User: My target is the Toprim domain of UPF0292 protein PH1700 from Pyrococcus horikoshii, and my binder is a nanobody.

Target: EGAIIVEGARDEASLRKLGVRAEIIKLSRLPLPEVALIASEYDEVMILTDLDRKGEELARKLAWYLEGYGCKVDTETRREL

Starting nanobody: EVQLLESGGGEVQPGGSLRLSCAASGFTVSTNLMSWYRQAPGKQREWVSVILDSGRIRYAESVKGRFTISRDNAKNTLYLQMSSLRAEDTAVYYCAKEEVLSYYDMKRYWGQGTLVTVKP

Which site does it cover?

Expert: A mostly helical surface, where target P33, L37, W64, Y65 and Y69 offer nonpolar packing, E34 and E41 are acidic, and E57, R60 and K61 form a patch of mixed charge. The nanobody's CDR2 faces the E34 side, and CDR3 lies around target W64. Numbering is sequential along each chain, not an antibody scheme. Every structure and binding effect here is computed rather than measured.

User: Is V100P/K107Y bad news for binding?

Expert: Yes, predicted binding suffers badly. Binder V100 rests against target K61 and Y65, while binder K107 only grazes target W64. Proline may distort CDR3, but the mutant has no reliable pose, and this pair alone cannot assign blame. The start remains the incumbent, the best design so far.

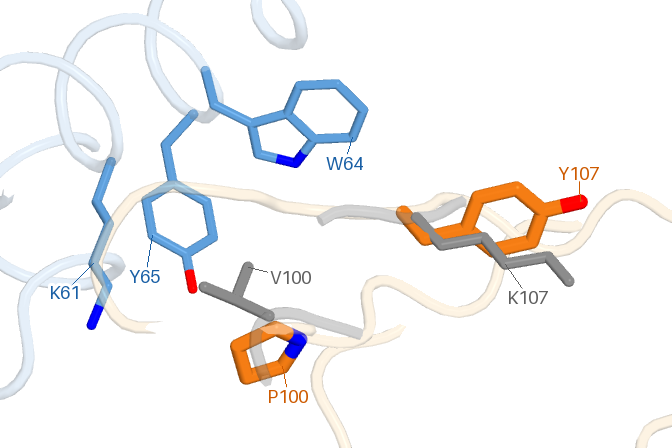
V100P/K107Y overlaid on the earlier pose, with old side chains gray, new ones orange, and target K61, W64 and Y65 blue. Only one of the repeated predictions is pictured each time, with dashes for its possible hydrogen bonds; the text counts only contacts that most of the models share.

User: Is the E98L/M106W mutant worse at binding than the incumbent?

Expert: Yes, it is predicted to be far worse, with no dependable placement. Binder E98 hydrogen-bonds to target W64, which leucine's side chain cannot do. Binder M106 fits against target R60, K61 and W64, where a rigid tryptophan may be too bulky. Either change could be responsible.

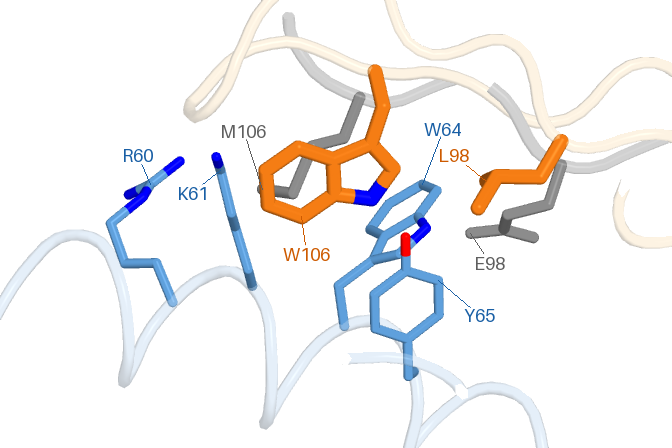
E98L/M106W on the earlier pose, with target R60, K61, W64 and Y65.

User: How does R56W/V100E look for binding?

Expert: Poor; modelled binding deteriorates sharply and the pose becomes uncertain. Binder R56 only brushes target E34 and I38, whereas V100 lies against target K61 and Y65. Putting a charge against that tyrosine may be costly, though the added tryptophan could also interfere.

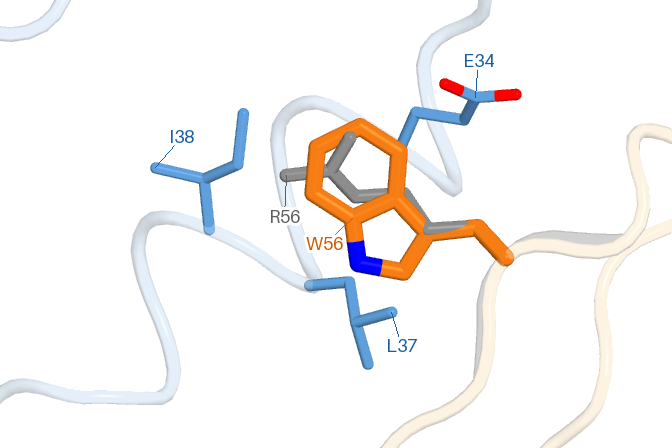
R56W on the earlier pose, with target E34, L37 and I38.

User: What is your verdict on E98L/S102D: help, hindrance or neither?

Expert: A major hindrance in the prediction, which finds no convincing pose. Binder S102 hardly reaches target K61, while E98L again removes the hydrogen bond to target W64. Two setbacks sharing E98L cast suspicion on it, though neither isolates it.

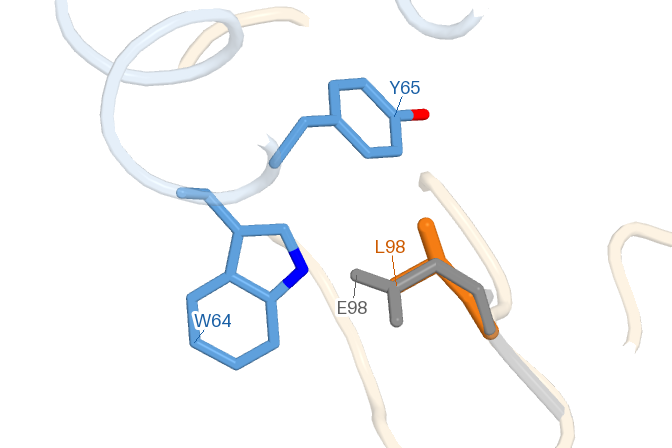
E98L on the earlier pose, with target W64 and Y65.

User: Would K107Y alone leave the nanobody binding any differently?

Expert: Yes, it is predicted to bind more strongly, and becomes the incumbent. Lysine and tyrosine both merely skim target W64, so the contacts do not explain the gain. The result does point to proline as the likely problem in V100P/K107Y.

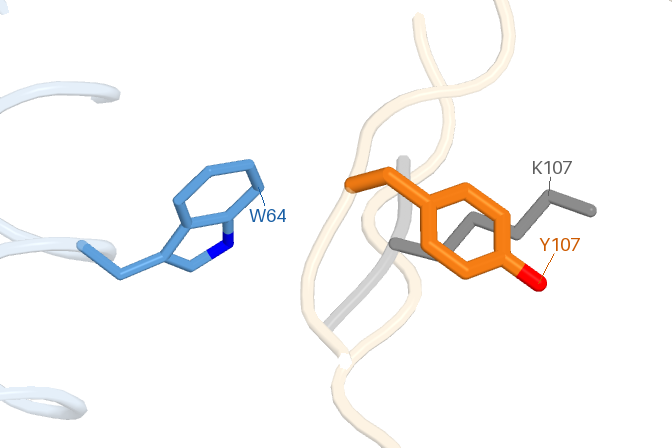
K107Y beside target W64.

User: Where does L52V/R108K stand relative to the incumbent?

Expert: Far behind in predicted binding, without a settled pose. Binder L52 nestles against target P33, E34 and L37, and binder R108 lies on target W64 and hydrogen-bonds to its backbone. Both mutations look conservative, but valine shortens the reach and lysine lacks arginine's flat guanidinium group. Either might matter.

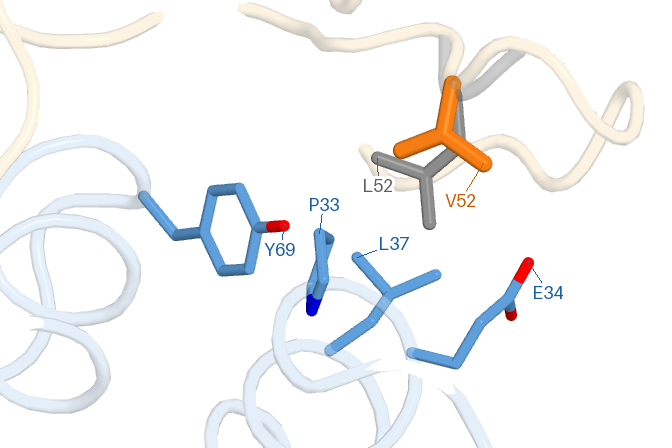
L52V on the earlier pose, with target P33, E34, L37 and Y69.

User: Is Y103M/Y107I bad news for binding?

Expert: Yes, computed binding falls steeply. In the incumbent, Y103 leans on target E57, R60 and K61, and binder Y107 scarcely meets target W64. Two aromatic rings go at once, and with no trustworthy mutant pose the cause stays open.

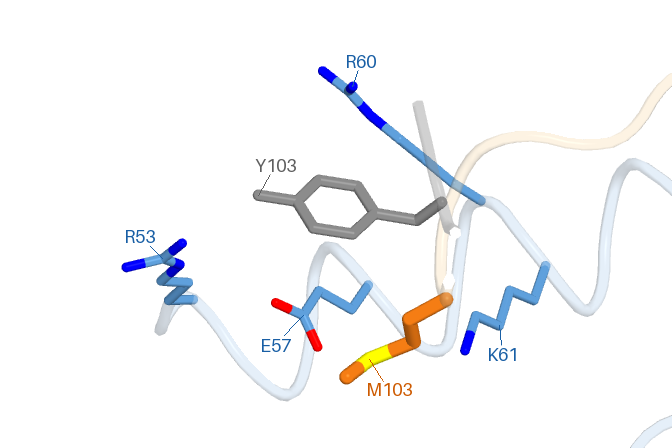
Y103M on the earlier pose, with target E57, R60 and K61.

User: Is R56N/Y107F worse at binding than the incumbent?

Expert: No, it is predicted to be better, and both mutations carry forward. Binder R56, which forms a salt bridge with target E34 in the incumbent, gives way to an asparagine that hydrogen-bonds to the same residue. Binder F107 stays marginal to target W64. A compact neutral donor may suit this spot, but neither mutation can take sole credit.

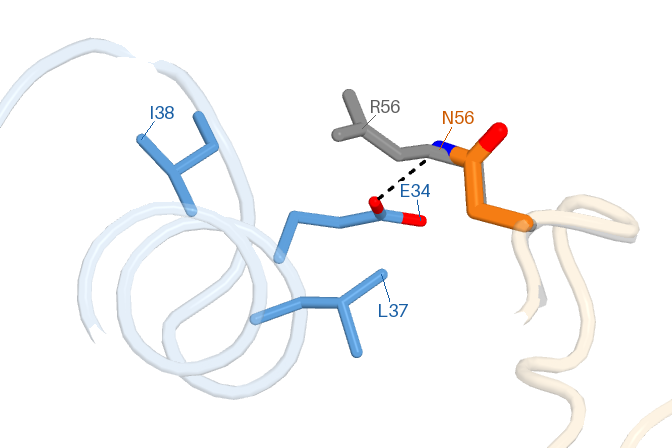
R56N with target E34, L37 and I38.

User: How does R108L look for binding?

Expert: Very poor; predicted binding drops heavily and no clear pose emerges. Binder R108 lies against target W64, and this single mutation isolates its importance. A guanidinium group can stack on tryptophan and donate hydrogen bonds, so plain hydrophobic bulk is probably no substitute.

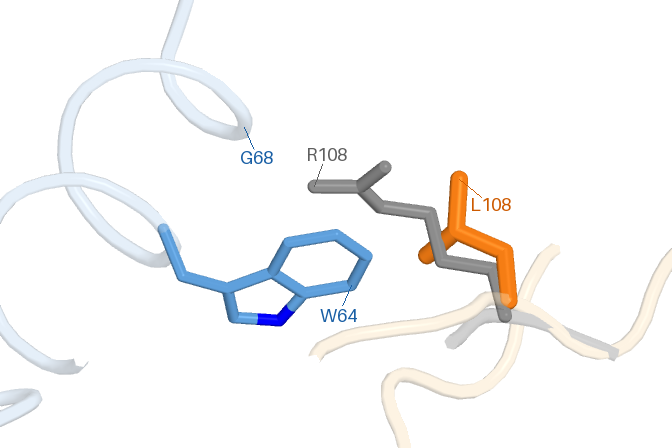
R108L on the earlier pose, with target W64 and G68.

User: Is R58Y/Y103Q a help, a hindrance or neither?

Expert: A large hindrance to modelled binding, leaving the placement unresolved. Binder R58 contacts target L37 and hydrogen-bonds to the side chain and backbone of target S40, an arrangement tyrosine may not reproduce. Glutamine also replaces the ring facing target E57, R60 and K61, so the effects cannot be separated.

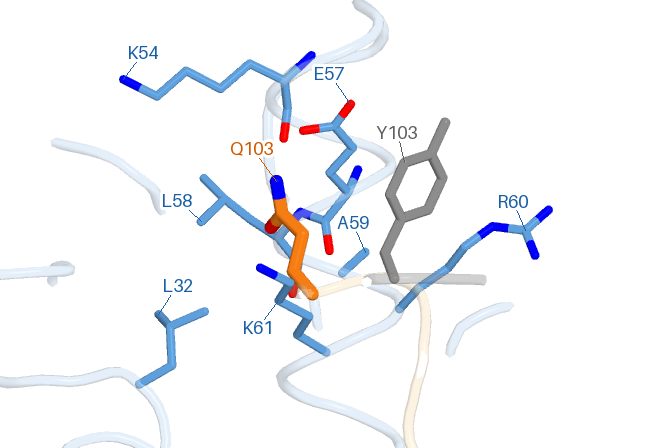
Y103Q on the earlier pose, with target E57, R60 and K61.

User: Would L33G/L52H bind any differently from the incumbent?

Expert: Yes, far more weakly by prediction, with no credible pose. Binder L33 meets target Y65 and Y69, and binder L52 covers target P33, E34 and L37. Glycine removes one nonpolar side chain and histidine makes the other more polar, plausibly weakening both patches.

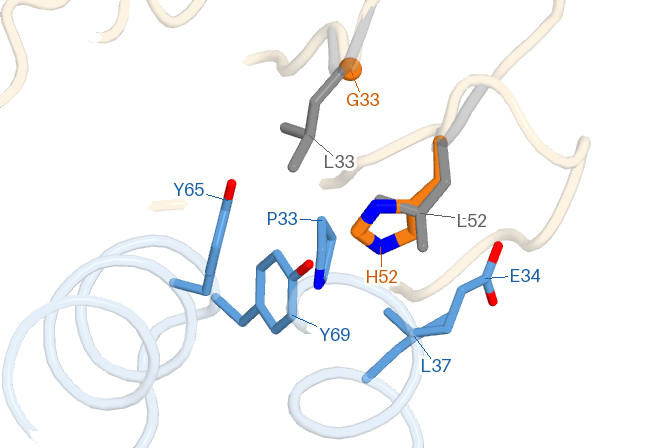
L33G/L52H on the earlier pose, with target P33, E34, L37, Y65 and Y69.

User: Where does L33K/Y103R stand against the incumbent?

Expert: Far behind in computed binding, and it cannot be placed reliably. Lysine brings charge to where leucine meets target Y65 and Y69, while arginine could be repelled by target R60 and K61. Both explanations are inferences from the incumbent's structure.

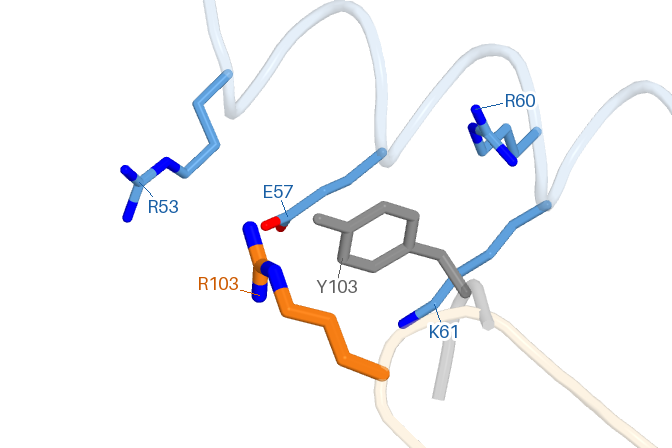
Y103R on the earlier pose, with target R53, E57, R60 and K61.

User: Is E98D/L101R bad news for binding?

Expert: No, good news: predicted binding rises, making this the incumbent. Binder D98 keeps glutamate's hydrogen bond and packing with target W64 on a shorter side chain. Binder position 101 has no consistent target contact before or after, and framework W47 loses its contact with target G70. These contacts reveal neither why it improves nor which mutation helps.

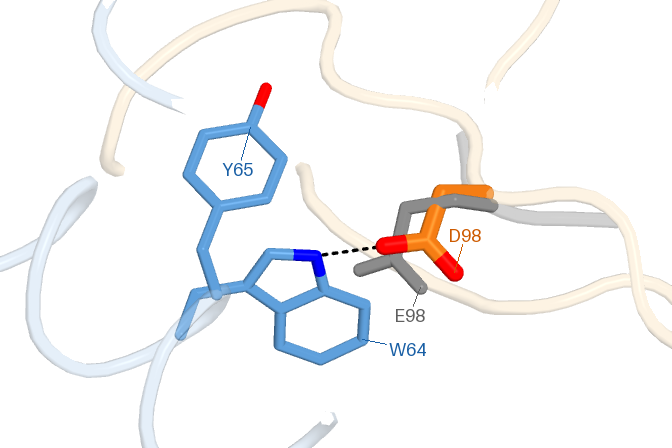
E98D with target W64 and Y65.

User: Is L52H alone worse at binding than the incumbent?

Expert: Yes, it is predicted to be worse, and the pose changes. Leucine sits against target P33, E34 and L37, whereas histidine hydrogen-bonds to target S40 and the E41 backbone, and rests on E41. The new polar contacts apparently do not repay the lost packing.

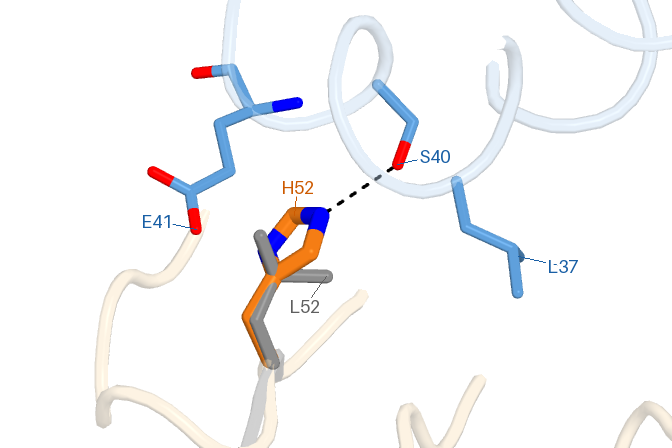
L52H with the old binder laid onto the new pose, beside target L37, S40 and E41.

User: How does L33F/R58E look for binding?

Expert: Poor; expected binding deteriorates greatly. The incumbent's R58 hydrogen-bonds to target S40 and forms a salt bridge with target E41. Glutamate loses both and sets a negative charge beside E41. Binder F33 keeps target Y65 but trades Y69 for P33. Elsewhere, binder D98 loses its hydrogen bond to target W64, although binder V100 and Y104 gain contacts with target W64 and R60, respectively. Charge repulsion is a plausible cause, but phenylalanine may contribute.

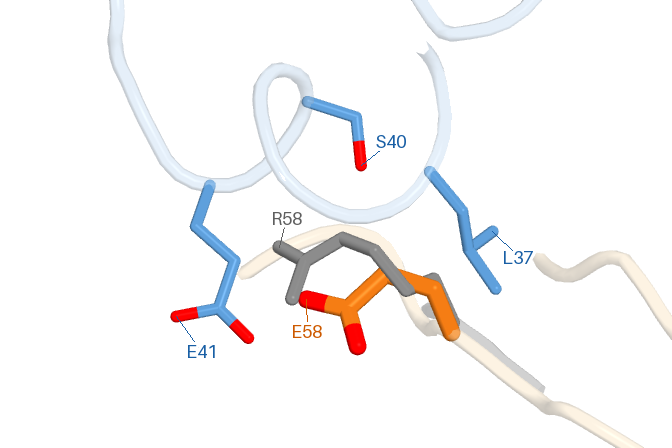
R58E with target L37, S40 and E41.

User: What is your verdict on Y103V: help, hindrance or neither?

Expert: Neither, really: predicted binding is about the same, so the incumbent stays. Valine touches target E57, R60 and K61 just as tyrosine does, suggesting that the ring is dispensable.

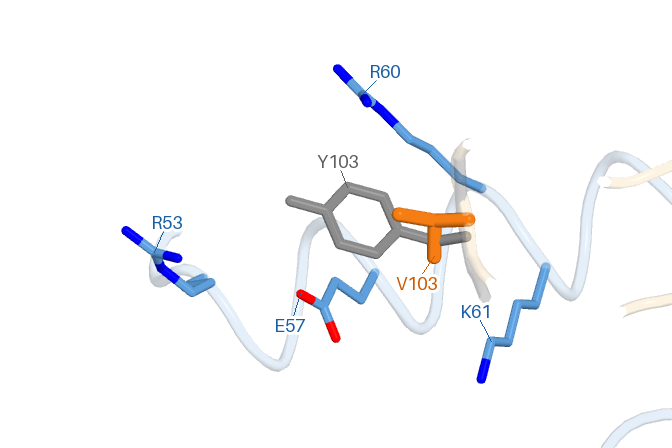
Y103V with target R53, E57, R60 and K61.

User: Would Y103A leave the nanobody binding any differently?

Expert: Yes, modelled binding is stronger, and the mutation is kept. Alanine still meets target E57, R60 and K61, and neighbouring binder Y104 now settles against target E57 and R60. A small side chain may give that neighbour room to approach.

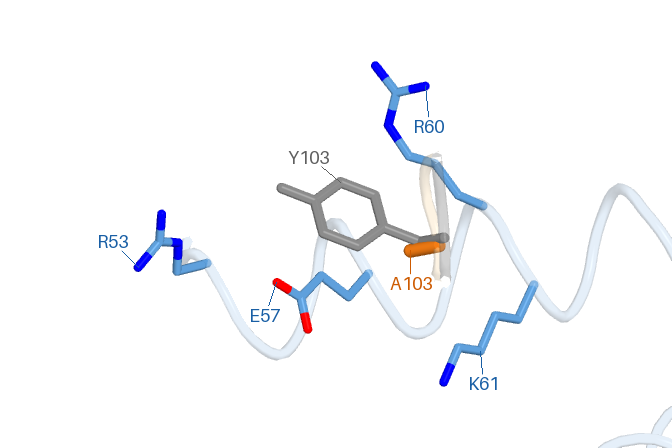
Y103A with target R53, E57, R60 and K61.

User: Which design ranks highest overall?

Expert: The one carrying R56N/E98D/L101R/Y103A/K107F relative to the start. Its predicted binding is far better than the start's, and its interface is modelled with confidence.

Sequence: EVQLLESGGGEVQPGGSLRLSCAASGFTVSTNLMSWYRQAPGKQREWVSVILDSGNIRYAESVKGRFTISRDNAKNTLYLQMSSLRAEDTAVYYCAKDEVRSAYDMFRYWGQGTLVTVKP

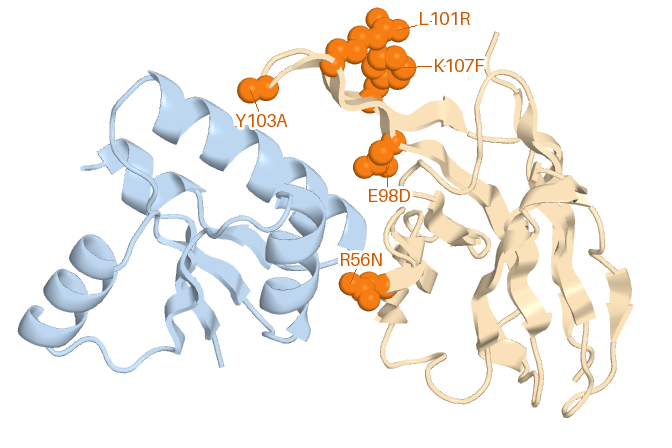
The whole final complex, with the target pale blue, the binder pale orange and side chains that differ from the start as orange spheres.

User: What does this target want from a binder?

Expert: The predictions favor surrounding target W64 with an arginine at binder 108, a hydrogen-bonding carboxylate at 98 and a methionine at 106, with the clearest evidence for the arginine. Medium-sized aliphatic residues cover the nonpolar patches: binder L52 on target P33 and L37, binder L33 on target Y65 and Y69, and binder V100 on target Y65.

On the acidic side, they favor hydrogen-bond donors, binder S54 and N56, for target E34, and a positive binder R58 for target S40 and E41. Facing target E57, R60 and K61, they favor a small alanine at binder 103 with Y104 alongside.

They argue directly against leucine at binder 108 and histidine at 52. Proline or glutamate at 100, leucine at 98, tryptophan at 106, glycine or lysine at 33 and an acid at 58 also look unfavorable, though that evidence comes only from paired mutations.